# Designing a minibinder against a bacterial YceI-like protein

The binder covers a surface formed by two helical stretches of the target, with a short strand and loops alongside. Exposed nonpolar side chains lie there among lysines and an arginine. The target is a bacterial lipid/polyisoprenoid-binding YceI-like domain-containing protein, and the binder is a 69-residue miniprotein that meets it with two helices. All structures and binding outcomes here come from a model, and none has been measured.

Target sequence: MKKTLLALSALLLSQSLYAECFQVSEKDLTVKWTAFKTPSKVGVGGAFSKFTFDGKTRSTSIKDITYGLGLKIDHQSVDTSNQARDAKIAKFFFSTMKGKEILARVTKIDDKNITLKVNMNGVDRDVPMNYTILGNELKANGVIDILDFSASKQLSAINKACLALHEGKTWSDVNIELTAQFSSCN

Starting binder: MNLEEIKAALATTKTIYQYVERRRDELEASGGSEAEVKMLDNILFDLVLLAMDLGEMKEQEEQRQQQQQ

A model of the two together, with the target as the first chain:
Amino acid sequence: MKKTLLALSALLLSQSLYAECFQVSEKDLTVKWTAFKTPSKVGVGGAFSKFTFDGKTRSTSIKDITYGLGLKIDHQSVDTSNQARDAKIAKFFFSTMKGKEILARVTKIDDKNITLKVNMNGVDRDVPMNYTILGNELKANGVIDILDFSASKQLSAINKACLALHEGKTWSDVNIELTAQFSSCN
Amino acid sequence: MNLEEIKAALATTKTIYQYVERRRDELEASGGSEAEVKMLDNILFDLVLLAMDLGEMKEQEEQRQQQQQ
Repeated sequence: MKKTLLALSALLLSQSLYAECFQVSEKDLTVKWTAFKTPSKVGVGGAFSKFTFDGKTRSTSIKDITYGLGLKIDHQSVDTSNQARDAKIAKFFFSTMKGKEILARVTKIDDKNITLKVNMNGVDRDVPMNYTILGNELKANGVIDILDFSASKQLSAINKACLALHEGKTWSDVNIELTAQFSSCN
Repeated sequence: MNLEEIKAALATTKTIYQYVERRRDELEASGGSEAEVKMLDNILFDLVLLAMDLGEMKEQEEQRQQQQQ
């Protein structure tokens, strides 16, 4: 009985020694945006191709990695799979902003939402994002309004061009999708 | 380009935009390909960016003409 109890205790301790290990790197994250939305909600989408993490990228749980993780995005790395379009977006939208980076940090996780503190154009805003974890994939979706980041100059320039072409459609909402593929580090 | 040429280019860009937007809306309403609708949306966005370039050229030409007066 004592030997059986000690063996069971050792087995439980051995299982704790095999605790899960998760990791993520920049190559495992996709940062997507959708803008220029019409009443039909179909817009032009793209990504950012150059960003770095700041914080813990390895832990025993995906949520422990995600909480407090920072992201530093080079906004000149905008990528719509069209180099000429990317250069114009960078020229007209991002190059006129304060700062050369978009910063984000996870400040809260609850059962349904991640809260990102986002700095863009030198302005901080909290952005709630719905998220799911399915297997080793975390996917988060949210909406930002670029007017919340004091981007009225950038929006006004785009709206002037839109008015010249069409009856003054205005779009300031941008859908954000973050997809992170975690891997085992065992 | 002078101001009249730039304005003509903007008017032409508007005509193209309206045509592509109509075709895009018709295709979506008829249950057409999402990929083709997305391609038309990309073209509409590129036309907005073109109008922004032409607008910048217009402002530069207006400033140049003011300096000559």

At the start, the binder's first helix lies against target L165 and H166. Its second helix brings F45, V48 and M52 to the nonpolar surface, while its D46, D53, E56 and E59 form salt bridges. Every change is made in the binder, and each mutant is built from and compared with the running best, initially the starting design.

## Mutant 1: K14R and E21L

With K14R and E21L, predicted affinity increases. Both sit in the first helix. Lysine 14 touched only target L165, whereas arginine also reaches target H166 and hydrogen-bonds to the backbone of target A164, a task suited to its guanidinium group. Glutamate 21 grazed target H166, and the leucine settles against target S40.

Nearby, binder Y17 trades target H166 for contact and a hydrogen bond with target E167, and binder Q18 gains a hydrogen bond to the backbone of target L165. Either change could be responsible, and both are carried forward in the new running best.

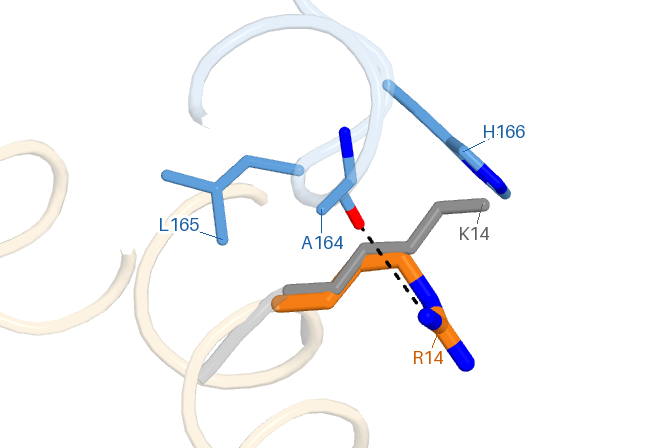
K14R beside target A164, L165 and H166, with the old side chain in gray, the new one in orange and target residues in blue. In every panel, a dashed line is a polar contact in that particular model; the description keeps to bonds found in a majority of the models.

## Mutant 2: L21F and L47T

The mutant carrying L21F and L47T scores below the running best. Phenylalanine still meets target S40, and position 47, in the second helix, remains at the fringe of target L165. However, binder Y17 loses its hydrogen bond, and binder Q18 loses its bonds to the backbone of target L165 and H166. The bulkier ring may unsettle the first helix, though threonine, a poor helix former, could also contribute.

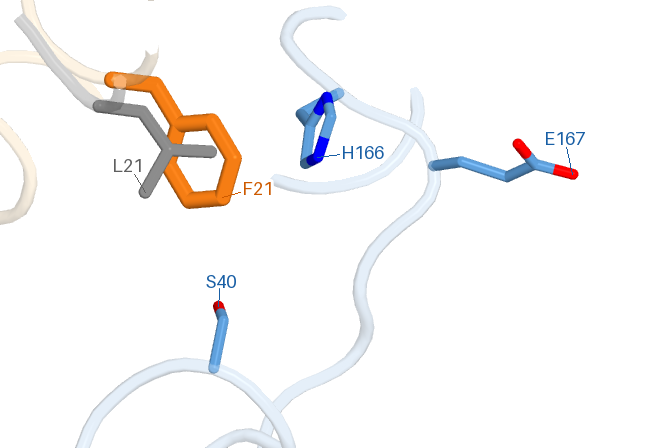
L21F near target S40, H166 and E167.

## Mutant 3: R14S and Y17K

R14S with Y17K is far less likely to bind, by the model, which finds no reliable placement for the binder. Serine is probably too short to reach target A164 as arginine did. Lysine might pair with target E167, but it lacks the ring that tyrosine laid against target L165.

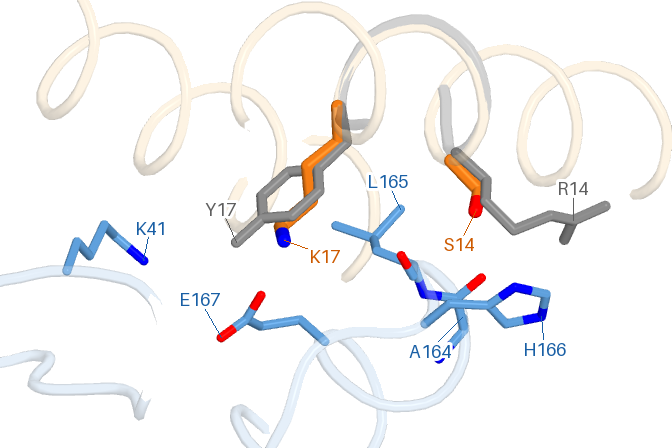
R14S and Y17K overlaid on the earlier design's pose, near target A164, L165, H166 and E167.

## Mutant 4: Q18A and V48L

Q18A and V48L together cause predicted affinity to decrease sharply, leaving the binding geometry uncertain. Alanine cannot make the side-chain hydrogen bonds of binder Q18. Binder V48 nestled among target F36, I158, C162 and L165, where a longer leucine may not fit.

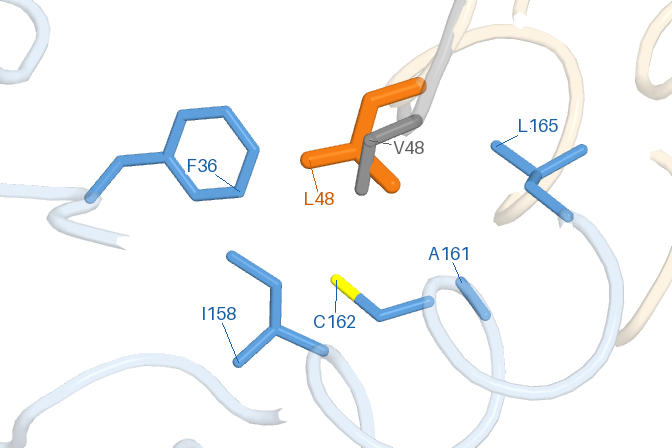
V48L overlaid on the earlier design's pose, among target F36, I158, C162 and L165.

## Mutant 5: L44N and M52I

The pair L44N and M52I is predicted to destabilize the complex severely. Neither residue at binder position 44 makes a lasting target contact. Isoleucine 52 retains methionine's contacts with target F92, A157 and I158 but misses A161, and binder D53 and E56 lose their salt bridges to target K91. A branched side chain may fit this patch less well than flexible methionine, although asparagine could also weaken the second helix.

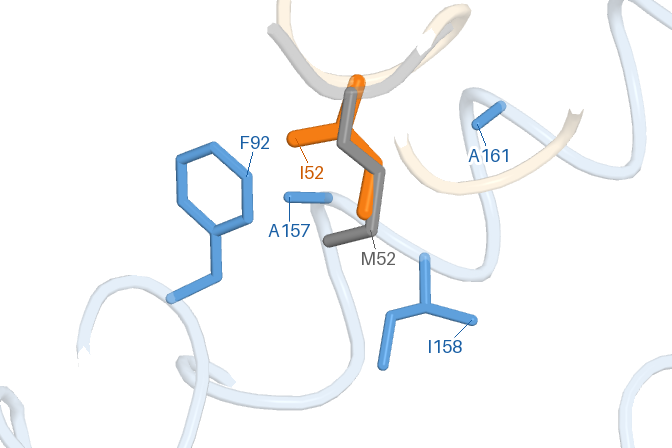
M52I beside target F92, A157, I158 and A161.

## Mutant 6: L21E and M39A

Combining L21E with M39A gives a mutant predicted to bind worse. The restored glutamate gives up leucine's contact with target S40, and binder Q18 loses both bonds to the target backbone. Binder position 39 has no persistent target contact before or after. This suggests that leucine helps seat the first helix, though an indirect effect of M39A remains possible.

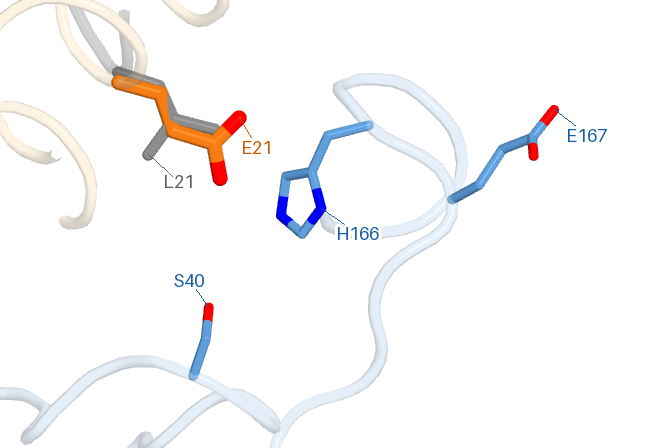
L21E near target S40, H166 and E167.

## Mutant 7: R14K and L21K

With R14K and L21K, the design scores far below the running best and has no dependable modelled pose. Lysine 14 keeps the positive charge but lacks the guanidinium that suited the backbone of target A164. Lysine 21 puts a charge where leucine met target S40, possibly an unwelcome one beside target K41.

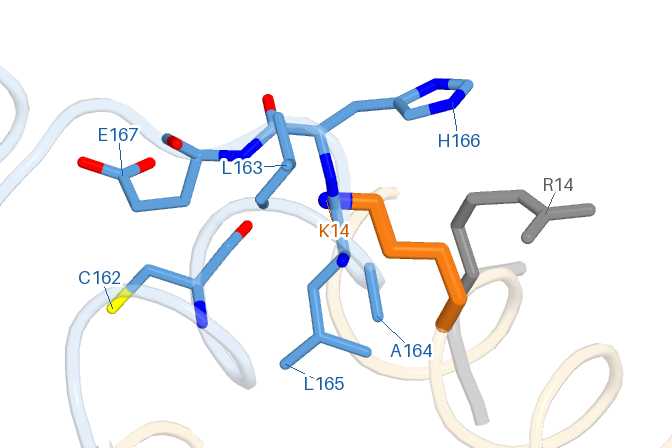
R14K overlaid on the earlier design's pose, near target A164, L165 and H166.

## Mutant 8: F45M and E56Y

Predicted affinity decreases steeply with F45M and E56Y. Binder F45 spanned target F36, V44, R85 and I89, but methionine keeps only V44. Tyrosine 56 forfeits the salt bridge to target K91 and finds no lasting replacement. The binder also moves on the target, plausibly because it loses both a broad aromatic anchor and a charge pair.

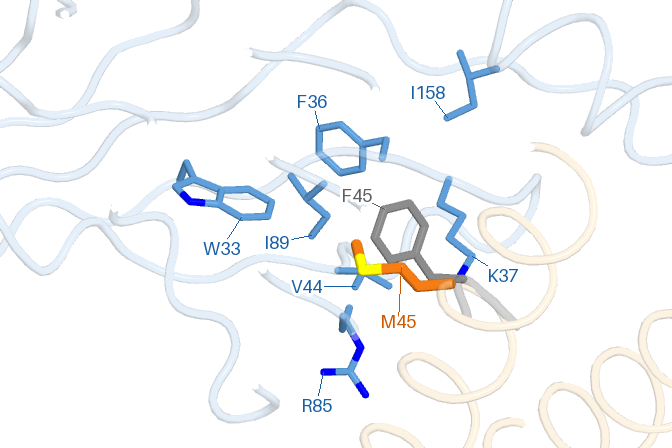
F45M among target F36, V44, R85 and I89.

## Mutant 9: Y17W and L21E

Y17W paired with L21E is less likely to bind, by the model. Tryptophan touches target L165 and H166 but, lacking tyrosine's hydroxyl, does not keep the bond to target E167. Glutamate 21 again leaves target S40, binder Q18 loses its bonds to the target backbone, and binder R14 slips off target H166. Mutant 6 shares L21E and some of these losses, so tryptophan cannot take all the blame.

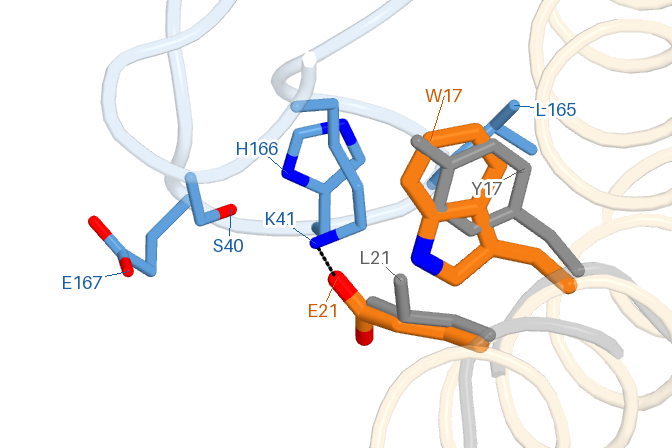
Y17W and L21E near target S40, L165, H166 and E167.

## Mutant 10: D41E and V48L

The D41E and V48L mutant is predicted to bind much worse, and the model cannot place it with confidence. Binder D41 only skimmed target K41 and V44, and glutamate preserves its charge. V48L, which also appears in mutant 4, is the likelier cause through crowding near target F36 and I158, though it is never tested alone.

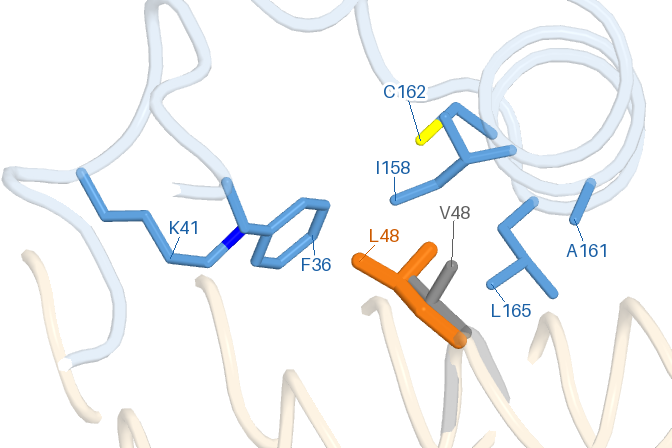
V48L overlaid on the earlier design's pose, surrounded by target F36, I158, C162 and L165.

## Mutant 11: R14K and D53E

R14K and D53E are predicted to destabilize the complex greatly. Lysine 14 keeps only target L165, and binder Q18 loses its bond to target H166. Aspartate 53 bridged target K88 and K91, whereas the longer glutamate pairs only with K88 while still touching target F92. Both changes preserve charge, so side-chain length and shape appear to matter too.

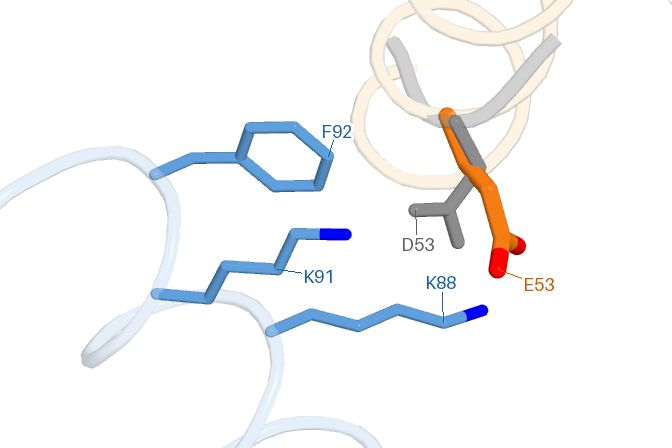
D53E beside target K88, K91 and F92.

## Mutant 12: Y17N and L47M

Predicted affinity decreases when Y17N is combined with L47M. Asparagine keeps the contact with target L165 and the hydrogen bond to target E167, but lies less extensively against that glutamate. Methionine 47 remains peripheral to target L165. Binder Q18 again loses its bonds to the target backbone, hinting that tyrosine's ring helps position the helix.

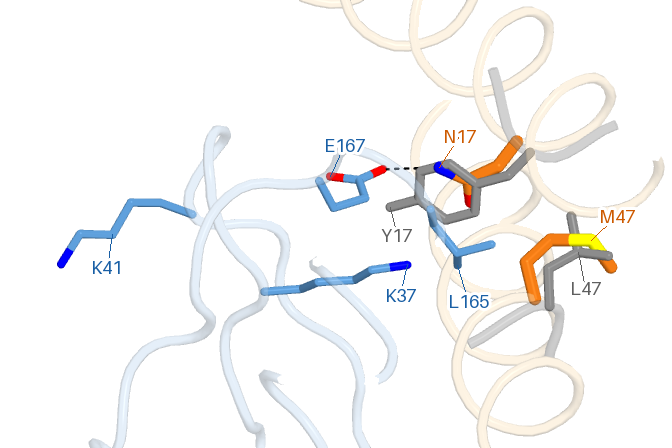
Y17N and L47M near target L165 and E167.

## Mutant 13: N42Y and L50M

N42Y with L50M scores above the running best. In the second helix, asparagine 42 touched only target R85. Tyrosine keeps that contact, adds target V44 and hydrogen-bonds to the backbone of target G45. Its ring and hydroxyl suit a strand offering both nonpolar surface and exposed backbone. Position 50 merely brushes target K88 with either side chain, so tyrosine is the likelier contributor, though it is not isolated. Both changes join the running best.

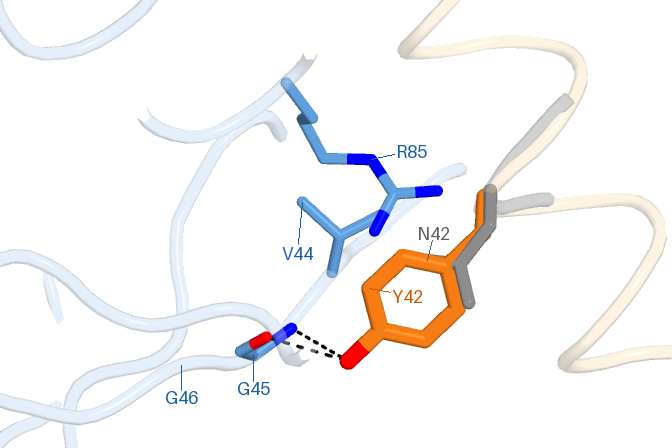
N42Y beside target V44, G45, G46 and R85.

## Mutant 14: D46H and M52E

D46H and M52E make binding far less likely, by the model, and no trustworthy pose emerges. Histidine removes the negative charge that paired with target R85. Glutamate puts a charge where methionine lay among target F92, A157, I158 and A161, a nonpolar patch in which burying it is probably costly.

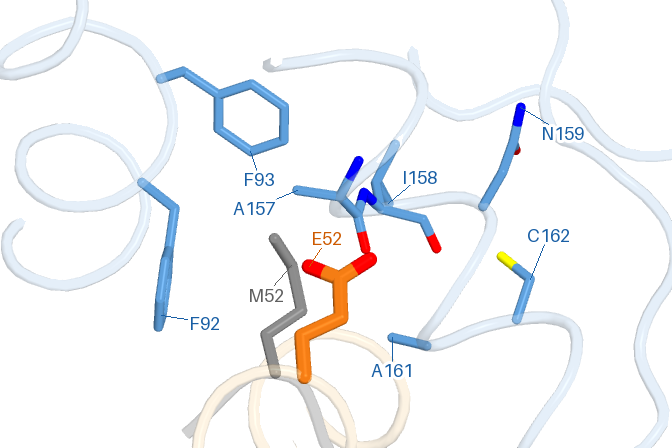
M52E overlaid on the earlier design's pose, among target F92, A157, I158 and A161.

## Mutant 15: R24M and L49V

A mutant with R24M and L49V is predicted to bind far worse, with its placement unresolved. Binder R24 had only glancing contact with target S40 and K41, and binder L49 rested against target K88. Valine is shorter and less suited to a helix, but these modest contacts do not explain so large a drop.

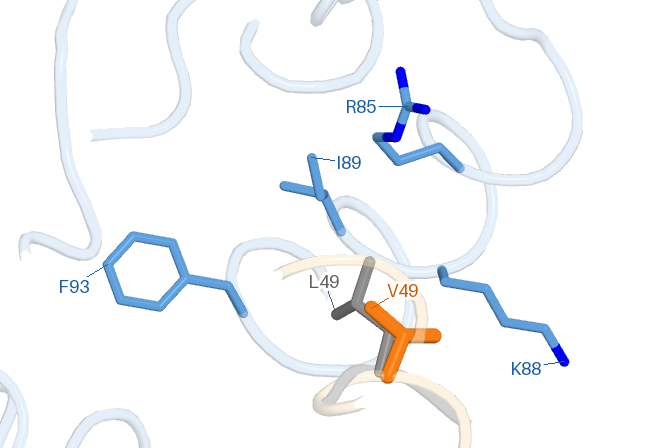
L49V near target R85, K88, I89 and F93.

## Mutant 16: Q18K and R24E

Q18K and R24E bring a large decrease in predicted affinity. Lysine 18 touches target H166 but makes neither of glutamine's bonds to the target backbone. Glutamate 24 stays marginal, near target K41, and binder V48 loses target I158. The missing hydrogen bonds may loosen the fit, though the charge reversal could also matter.

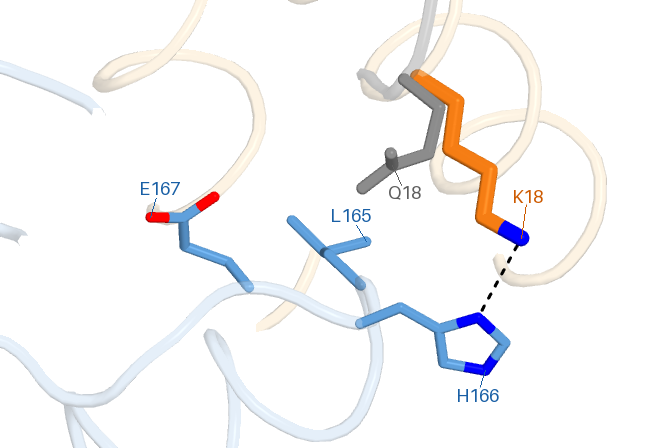
Q18K beside target L165, H166 and E167.

## The final design

Mutant 13 is the best overall, carrying K14R, E21L, N42Y and L50M. It scores far above the starting design, and the model is confident in its interface.

Final binder: MNLEEIKAALATTRTIYQYVLRRRDELEASGGSEAEVKMLDYILFDLVLMAMDLGEMKEQEEQRQQQQQ

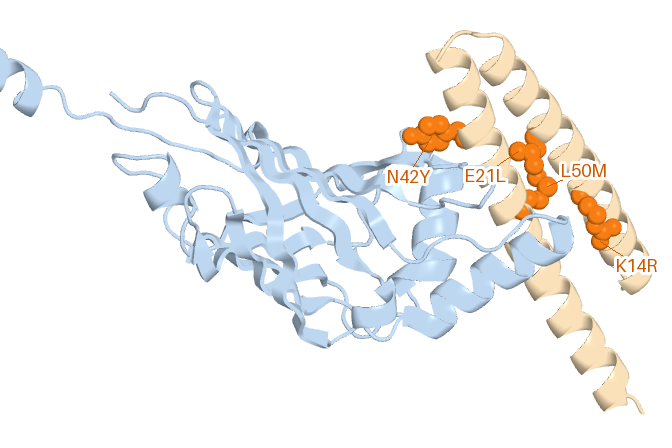
The final complex, with the target in pale blue, the binder in pale orange and side chains that differ from the start as orange spheres.

## What this target wants from a binder

Because changes came in pairs, preferences at single positions are inferences. On the second helix, the predictions favor a nonpolar center: aromatic F45 against target F36 and I89, compact V48 beside target C162 and L165, and flexible M52 between target F92 and A161. At the edge, they favor tyrosine 42 reaching the backbone of target G45. Binder acids complement the target's basic rim, with D46 facing R85, D53 facing K88 and K91, E56 facing K91, and E59 facing K160.

On the first helix, the predictions favor side chains that hydrogen-bond to target residues A164 to E167: arginine at 14, tyrosine at 17 and glutamine at 18, supported by leucine at 21.

The model's results argue against extra bulk at binder position 48, branching or charge at 52, charge at 21, and loss of the ring at 45 or the salt bridges. Even conservative changes such as R14K, V48L and D53E deserve caution, since this surface appears to select for shape and reach as well as chemical class.